A minibinder against a DUF1905 domain-containing protein

A phenylalanine set between two glycines in a loop is the most distinctive residue of this site on the target, a DUF1905 domain-containing protein. The site also takes in tryptophan-bearing loops and the face of several strands. The binder is a helical protein of 77 residues.

Target sequence: MFVFDAELWVWDARRMDTWTFVTLPEDVSDQIRDIATPGAGFGAVKVRVGVGASNWSTSVFPDKQSGCYVLPIKAAVRKKNAIEAGDVVEVTVEVV

Starting binder: NEEEDIKYAKKIAKSKEVRKLMKDEVKMMDDEDFEARILYIYQQFKADGLDGVAPWTKEEYKKYKKLWKIMKKIIAQ

The predicted pose of the binder on its target:
């Protein structure tokens, strides 16, 4: 179980209808990488996520440049919790 | 504009060939999150080719290479 604060960011800041993500901190990302099974899939790691009132299952994706994972924050979660790009939110992540 | 990238990502995410290749990822997430994954990979491929995706193993590299070939075929129609 990992708990951290993260800033929501958008794929294309010029458009409000694109996907929104958070980047997992480097130390959290390193620990998840140690847990991840080598050679499985496309590097995604299955997780249970908590943000505000929302809990759901998804996966985190590796980002080569930062060495960190990124996590999509879908529209339904953003609407329910009244959050948007630029906000800093508390995120809980459990590798499953 | 970036509307083309979004359109292509949605088309790629619906492909039976792509979903078969990425079946483990399809099981991990709903369709919206899978679309986000595809867009992320597609943009990395456009920027840096296979170098943009940083596979951890030789097996992952081969899967990314195959995925990129399929993506280019889908976009070309």
């Amino acid at each position: 179980m990992f708990v951290f604060d993260a800033e929501l960011w958008v794929w294309d800041a010029r458009r409000m209808d694109t996907w929104t993500f958070v980047t997992l901190p480097e130390d959290v990302s390193d620990q998840i990488r140690d847990i991840a099974t080598p050679g499985a899939g496309f590097g995604a790691v299955k997780v249970r996520v908590g943000v505000g009132a929302s809990n759901w299952s998804t996966s985190v994706f590796p980002d080569k440049q930062s060495g960190c994972y990124v996590l999509p924050i879908k529209a339904a979660v953003r609407k329910k919790n009244a959050i948007e790009a630029g906000d800093v939110v508390e995120v809980t992540v459990e590798v499953v | 504009n970036e509307e083309e990238d979004i359109k292509y990502a949605k088309k790629i995410a619906k492909s039976k060939e792509v979903r078969k290749l990425m079946k483990d990822e399809v099981k991990m997430m709903d369709d919206e999150d899978f679309e986000a994954r595809i867009l992320y990979i597609y943009q990395q491929f456009k920027a840096d080719g296979l170098d943009g995706v940083a596979p951890w193993t030789k097996e992952e590299y081969k899967k990314y290479k195959k995925l990129w070939k399929i993506m280019k075929k889908i976009i070309a129609q």

All structures and outcomes described here are computed rather than measured. Each mutant is made from, and compared with, the best design so far, called the incumbent.

Tyr40His alters the binder's third helix, where the tyrosine lies against target Trp11, Asp63 and Val70 and hydrogen-bonds to Asp63. The mutation is predicted to render the binder stickier toward the target, and it is carried forward. Histidine keeps the hydrogen bond and trades target Trp11 for Phe61, while binder Glu25 and Gln44 gain bonds to the target backbone. The smaller polar ring may let the helix settle closer.

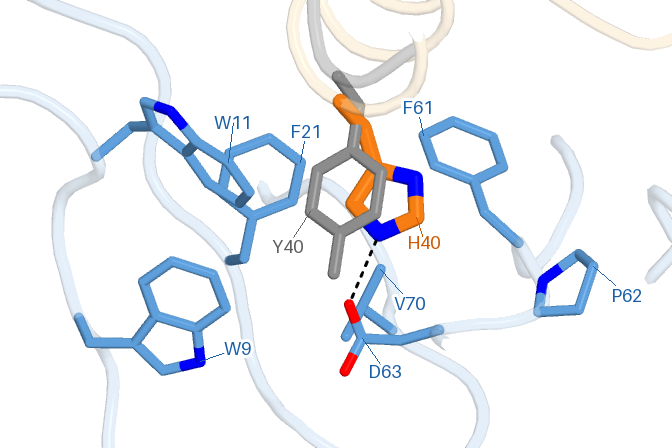
Tyr40His, with the old side chain gray, the new one orange, and target residues including Trp11, Phe61, Asp63 and Val70 blue. Each close-up shows one of several predicted models, with close polar atoms joined by dashes; some don't hold up in repeat predictions, and the text doesn't count them.

Leu39Tyr/Lys63Arg changes a third-helix leucine resting on target Trp11 and Trp19, and a fourth-helix lysine touching target Ala40 and Phe42. In the model this mutant binds far more strongly, and it becomes the incumbent. Tyr39 meets the same tryptophans, while Arg63 bonds to the backbone of target Gly39, Ala40 and Gly41, where lysine bonded only to Ala40. Either broader aromatic contact or the added bonds could be responsible, and this mutant alone cannot separate them.

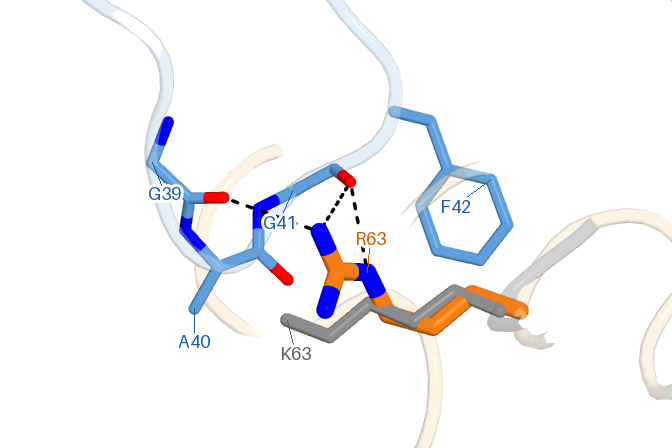
Lys63Arg beside target Gly39, Ala40, Gly41 and Phe42.

Ala36Asp replaces a third-helix alanine that sits against target Trp19 and Phe21. Here the mutation sharply lowers predicted binding and is set aside. The aspartate touches target Trp19 and Pro72 but leaves Phe21, and the binder's first helix loses some contact. Burying a charge among nonpolar rings is the likely cost.

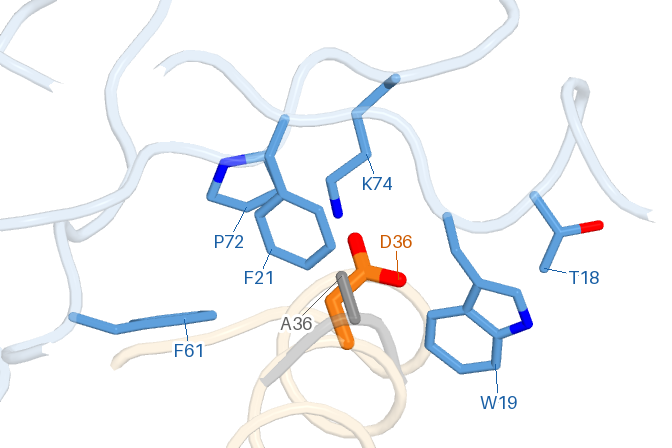
Ala36Asp among target Trp19, Phe21, Phe61 and Pro72.

In Asp33Asn/Arg63Thr, the binder's loop-binding arginine changes along with a third-helix aspartate that bonds to target Thr58, touches Pro72 and pairs with Lys74. With the binder so modified, its computed affinity falls steeply, and the incumbent stays. Asn33 keeps the aspartate's contacts except the salt bridge, and Thr63 retains only target Phe42. Lost polar interactions at either position could account for the drop.

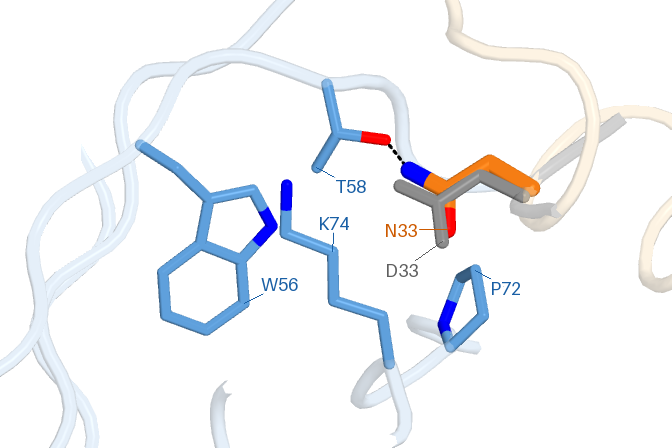
Asp33Asn with target Trp56, Thr58, Pro72 and Lys74.

Glu2Leu/Ile6Val concerns the first helix, where the glutamate touches target Arg15 and the like-charged Asp12, and the isoleucine touches target Thr18 and Trp19. Predicted binding is about on par with that of the incumbent, and neither mutation is kept. Leu2 has the same neighbours, while Val6 reaches only the tryptophan. This edge of the interface may be tolerant, or two small effects may cancel.

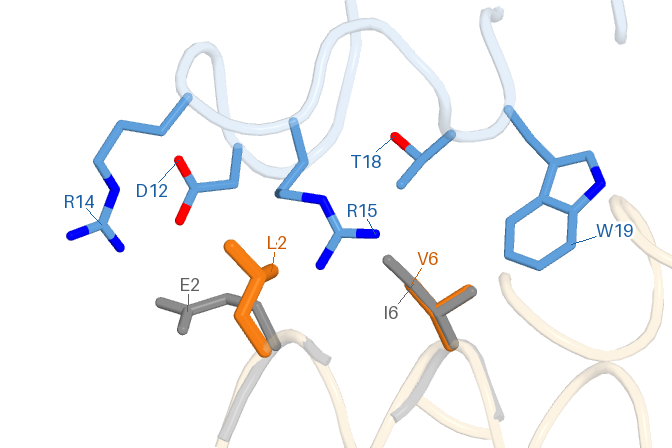
Glu2Leu/Ile6Val near target Asp12, Arg15, Thr18 and Trp19.

Glu32Tyr/Gln43Val acts toward opposite ends of the third helix. The glutamate lies against target Lys74 and bonds to the backbone of Ala75, and the glutamine bonds to target Trp11. The pair leaves the modelled binder much less sticky and is dropped. Both hydrogen bonds disappear, although Tyr32 finds others with target Thr20 and Arg78, and binder Glu25 loses bonds to the target backbone. The original polar pairings seem to fit better, but neither mutation can be singled out.

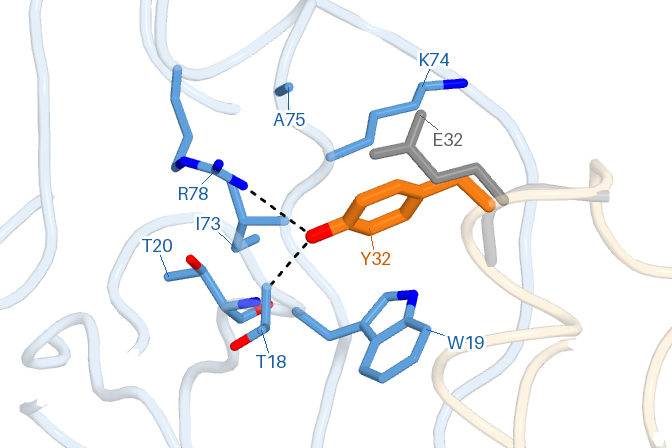
Glu32Tyr with target Trp19, Thr20, Lys74, Ala75 and Arg78.

Arg63Glu reverses the charge of the binder residue that bonds to the backbone of target Gly39 through Gly41. The mutant is expected to bind about as strongly, and arginine stays. Glu63 gives up those bonds and touches only target Phe42, and the salt bridge from binder Asp33 also lapses. The arginine's bonds thus appear dispensable, which points indirectly to Leu39Tyr for the earlier gain and Asp33Asn for the earlier loss.

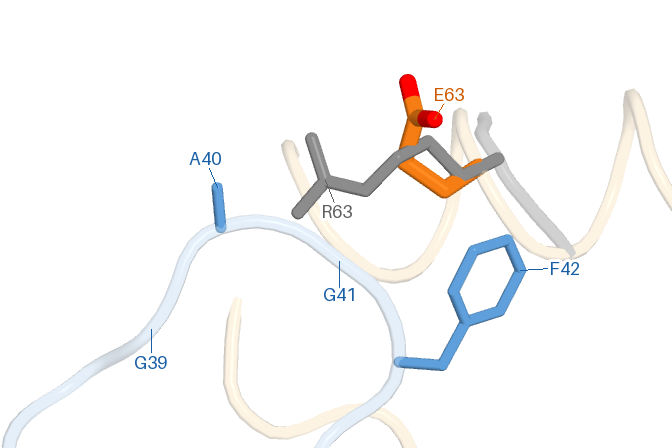
Arg63Glu beside target Gly39, Ala40, Gly41 and Phe42.

Trp56Arg lies in the binder loop before the fourth helix, where the tryptophan leans on target Ala36, Thr37 and Pro38. Here the mutation raises predicted binding and joins the incumbent. Arginine still touches target Pro38 and adds hydrogen bonds to the backbone of target Arg33 and Ala36. Exposed carbonyl groups probably suit a flexible hydrogen-bond donor better than a bulky ring.

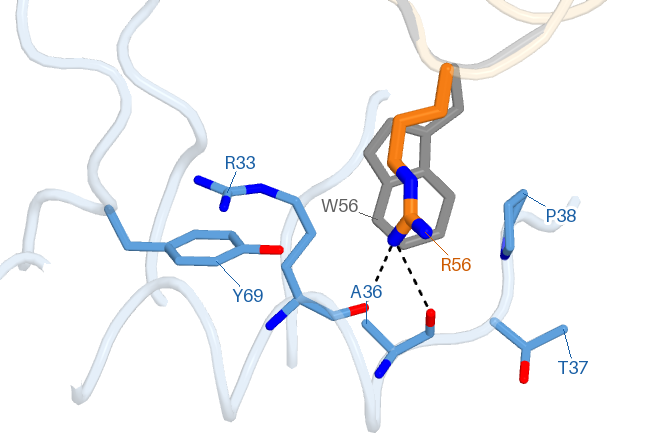
Trp56Arg with target Arg33, Ala36, Thr37 and Pro38.

Asp33Lys/Glu35Arg makes two acidic residues of the third helix basic. The aspartate engages target Thr58, Pro72 and Lys74, and the glutamate bonds to target Trp19. Through these changes computed affinity falls a long way, and the incumbent stands. No reliable binding arrangement emerges, so the new contacts are unknown, though repulsion between binder Lys33 and target Lys74 is a plausible contributor.

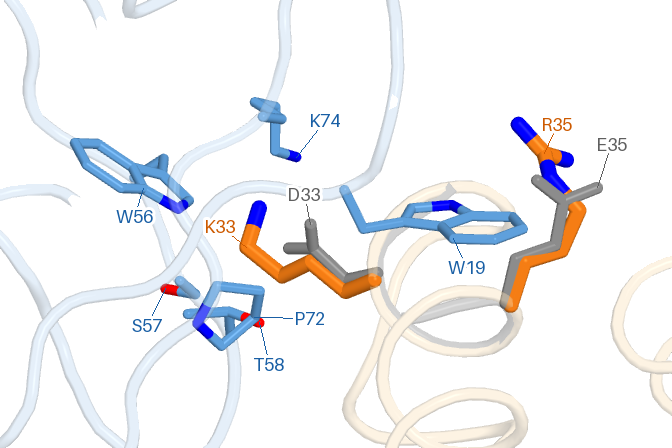
Asp33Lys/Glu35Arg laid onto the earlier design's pose, near target Trp19, Thr58, Pro72 and Lys74.

Glu25Leu/Tyr64Leu replaces a second-helix glutamate that bonds to the backbone of target Phe42, Gly43 and Ala44, and a fourth-helix tyrosine that bonds to the backbone of the same phenylalanine. Modelled binding is far weaker than that of the incumbent, so the mutant is discarded. Leu25 only grazes the target, and Leu64 touches target Phe42 without a hydrogen bond. The loop's backbone seems to need polar partners, though each mutation's share is unresolved.

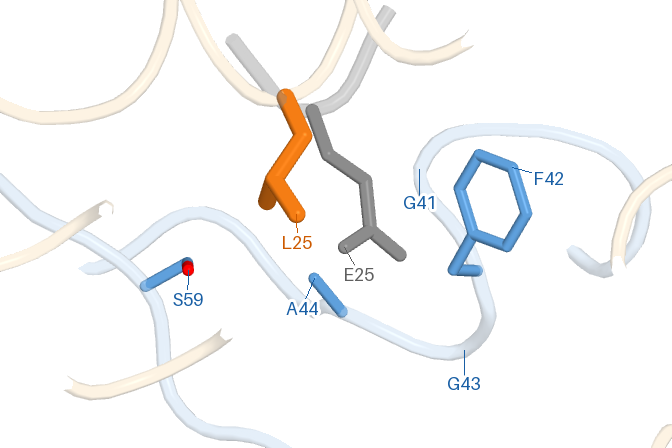
Glu25Leu with target Gly41, Phe42, Gly43, Ala44 and Ser59.

Ala36Gly/Arg37Tyr changes neighbours in the third helix. The alanine meets target Trp19 and Phe21, while the arginine lies on target Phe61 and bonds to the backbone of Phe42. The binder is predicted to be scarcely more or less sticky, and the pair is not adopted. Gly36 makes little contact, Tyr37 rests on target Ala44 and Phe61, and binder Glu25 loses some backbone bonds. New aromatic packing may offset the losses.

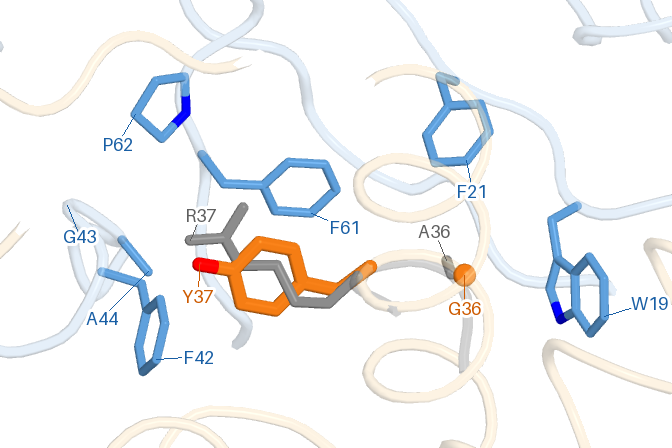
Ala36Gly/Arg37Tyr among target Trp19, Phe21, Phe42, Ala44 and Phe61.

Arg37His changes that arginine alone. The mutant probably binds about as strongly, according to the model, and the incumbent remains. Histidine keeps contact with target Phe61 but not the backbone bond, and binder Glu25 again loses its bonds to target Gly43 and Ala44. Covering target Phe61, as arginine, tyrosine and histidine all do, may be enough at this position.

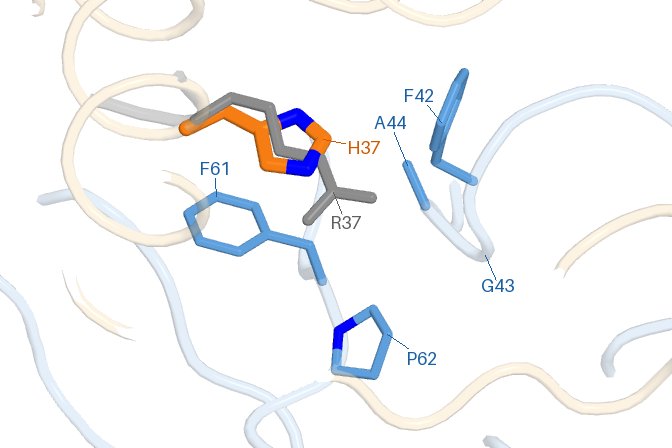
Arg37His with target Phe42, Gly43, Ala44 and Phe61.

Glu25Trp puts a large ring in place of the glutamate that runs along target Phe42 to Ala44. Here predicted binding is greatly lowered, and the mutation is not kept. The complex cannot be modelled with confidence. Since some of the glutamate's bonds lapse harmlessly in other mutants, crowding of the loop or complete loss of the acidic group is the likelier cause.

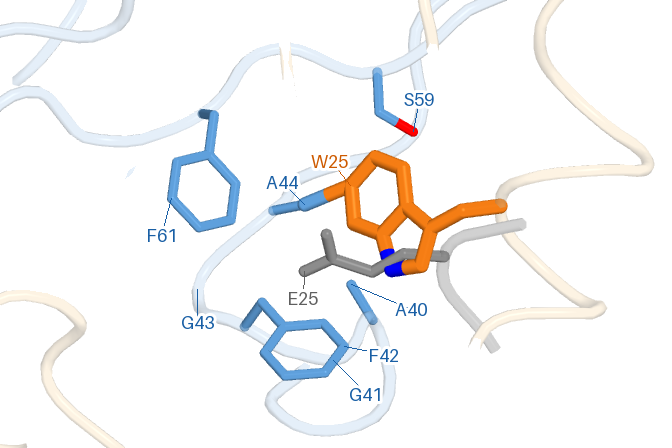
Glu25Trp near target Phe42, Gly43, Ala44, Ser59 and Phe61.

Ala36Gly/Lys73Arg removes the methyl group facing target Trp19 and Phe21 and changes a fourth-helix lysine that has no lasting contact with the target. With these modifications computed affinity holds roughly steady, and the incumbent is unchanged. Gly36 just brushes the two rings, and Arg73 finds no stable partner. Binder position 36 apparently tolerates a small gap much better than a larger, charged group.

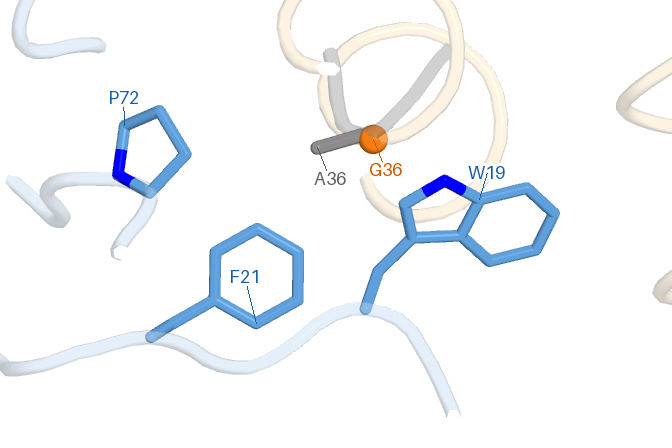
Ala36Gly with target Trp19, Phe21 and Pro72.

Leu21Trp enlarges a second-helix residue that lies against target Phe42. Its predicted binding is about level with that of the incumbent, so leucine is retained. Tryptophan touches the same phenylalanine and gains no other partner, which suggests that the extra bulk has room but little use.

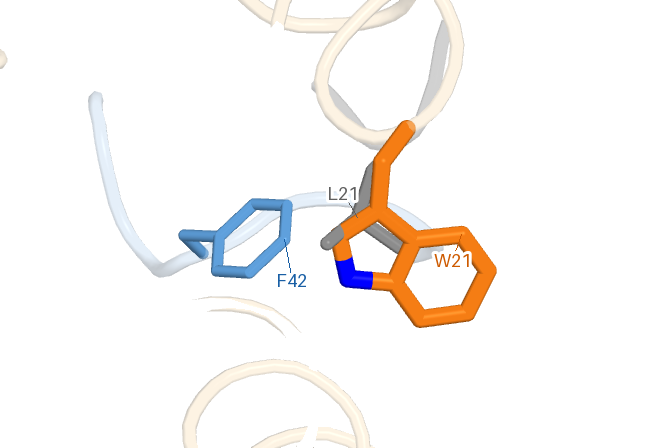
Leu21Trp beside target Phe42.

Glu25Trp/Tyr39Leu replaces the glutamate at the target's Phe42 loop and the tyrosine on target Trp11 and Trp19. The pair renders the binder far less sticky in the prediction and is set aside. No dependable structure is available to explain this. Glu25Trp alone already causes a large loss, so the effect of restoring leucine cannot be read here.

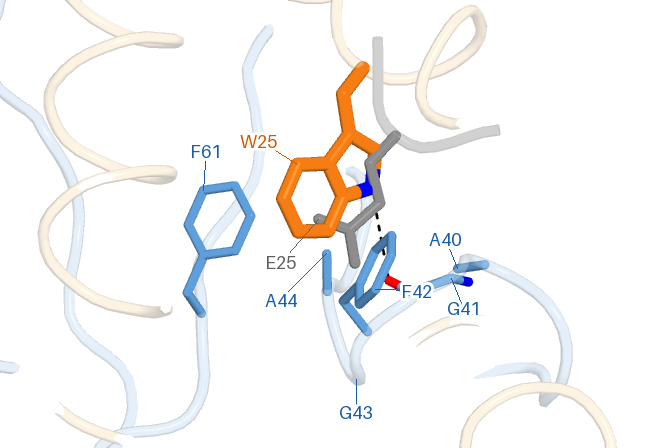
Glu25Trp with target Gly41, Phe42, Gly43, Ala44 and Phe61.

The best design overall carries Leu39Tyr/Tyr40His/Trp56Arg/Lys63Arg. Its interface is modelled with confidence, and its predicted binding is far better than that of the starting binder.

Final binder: NEEEDIKYAKKIAKSKEVRKLMKDEVKMMDDEDFEARIYHIYQQFKADGLDGVAPRTKEEYKRYKKLWKIMKKIIAQ

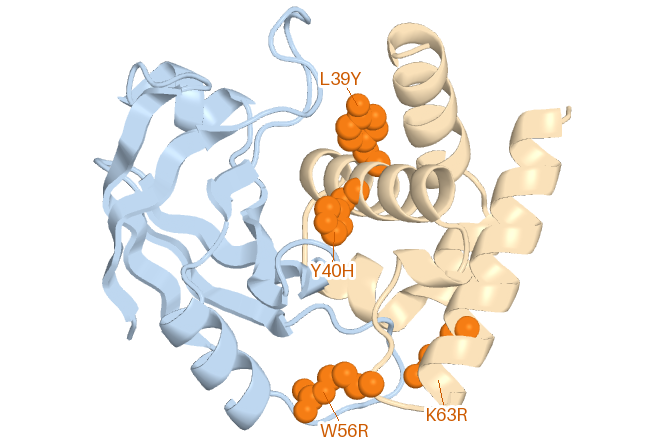
The whole final complex, with the target pale blue, the binder pale orange, and side chains that differ from the start as orange spheres.

The predictions favor a binder whose third helix matches the target's aromatic surface. That means tyrosine at binder position 39 against target Trp11 and Trp19, although its benefit is inferred and never isolated, histidine at 40 between target Phe61 and Asp63, and a small uncharged residue at 36. They also favor keeping the binder's acidic Glu32, Asp33 and Glu35 and its polar Gln43, with the caution that each is tested only in a double mutant.

Around the target's Phe42 loop, the predictions favor side chains that bond to exposed backbone: binder Glu25, Arg56 and possibly Tyr64. Binder positions 2, 6, 21, 37, 63 and 73 appear to allow some latitude. The changes to avoid are a negative charge at binder position 36, a bulky nonpolar residue at 25 and, less certainly, loss or reversal of the negative charge facing target Lys74.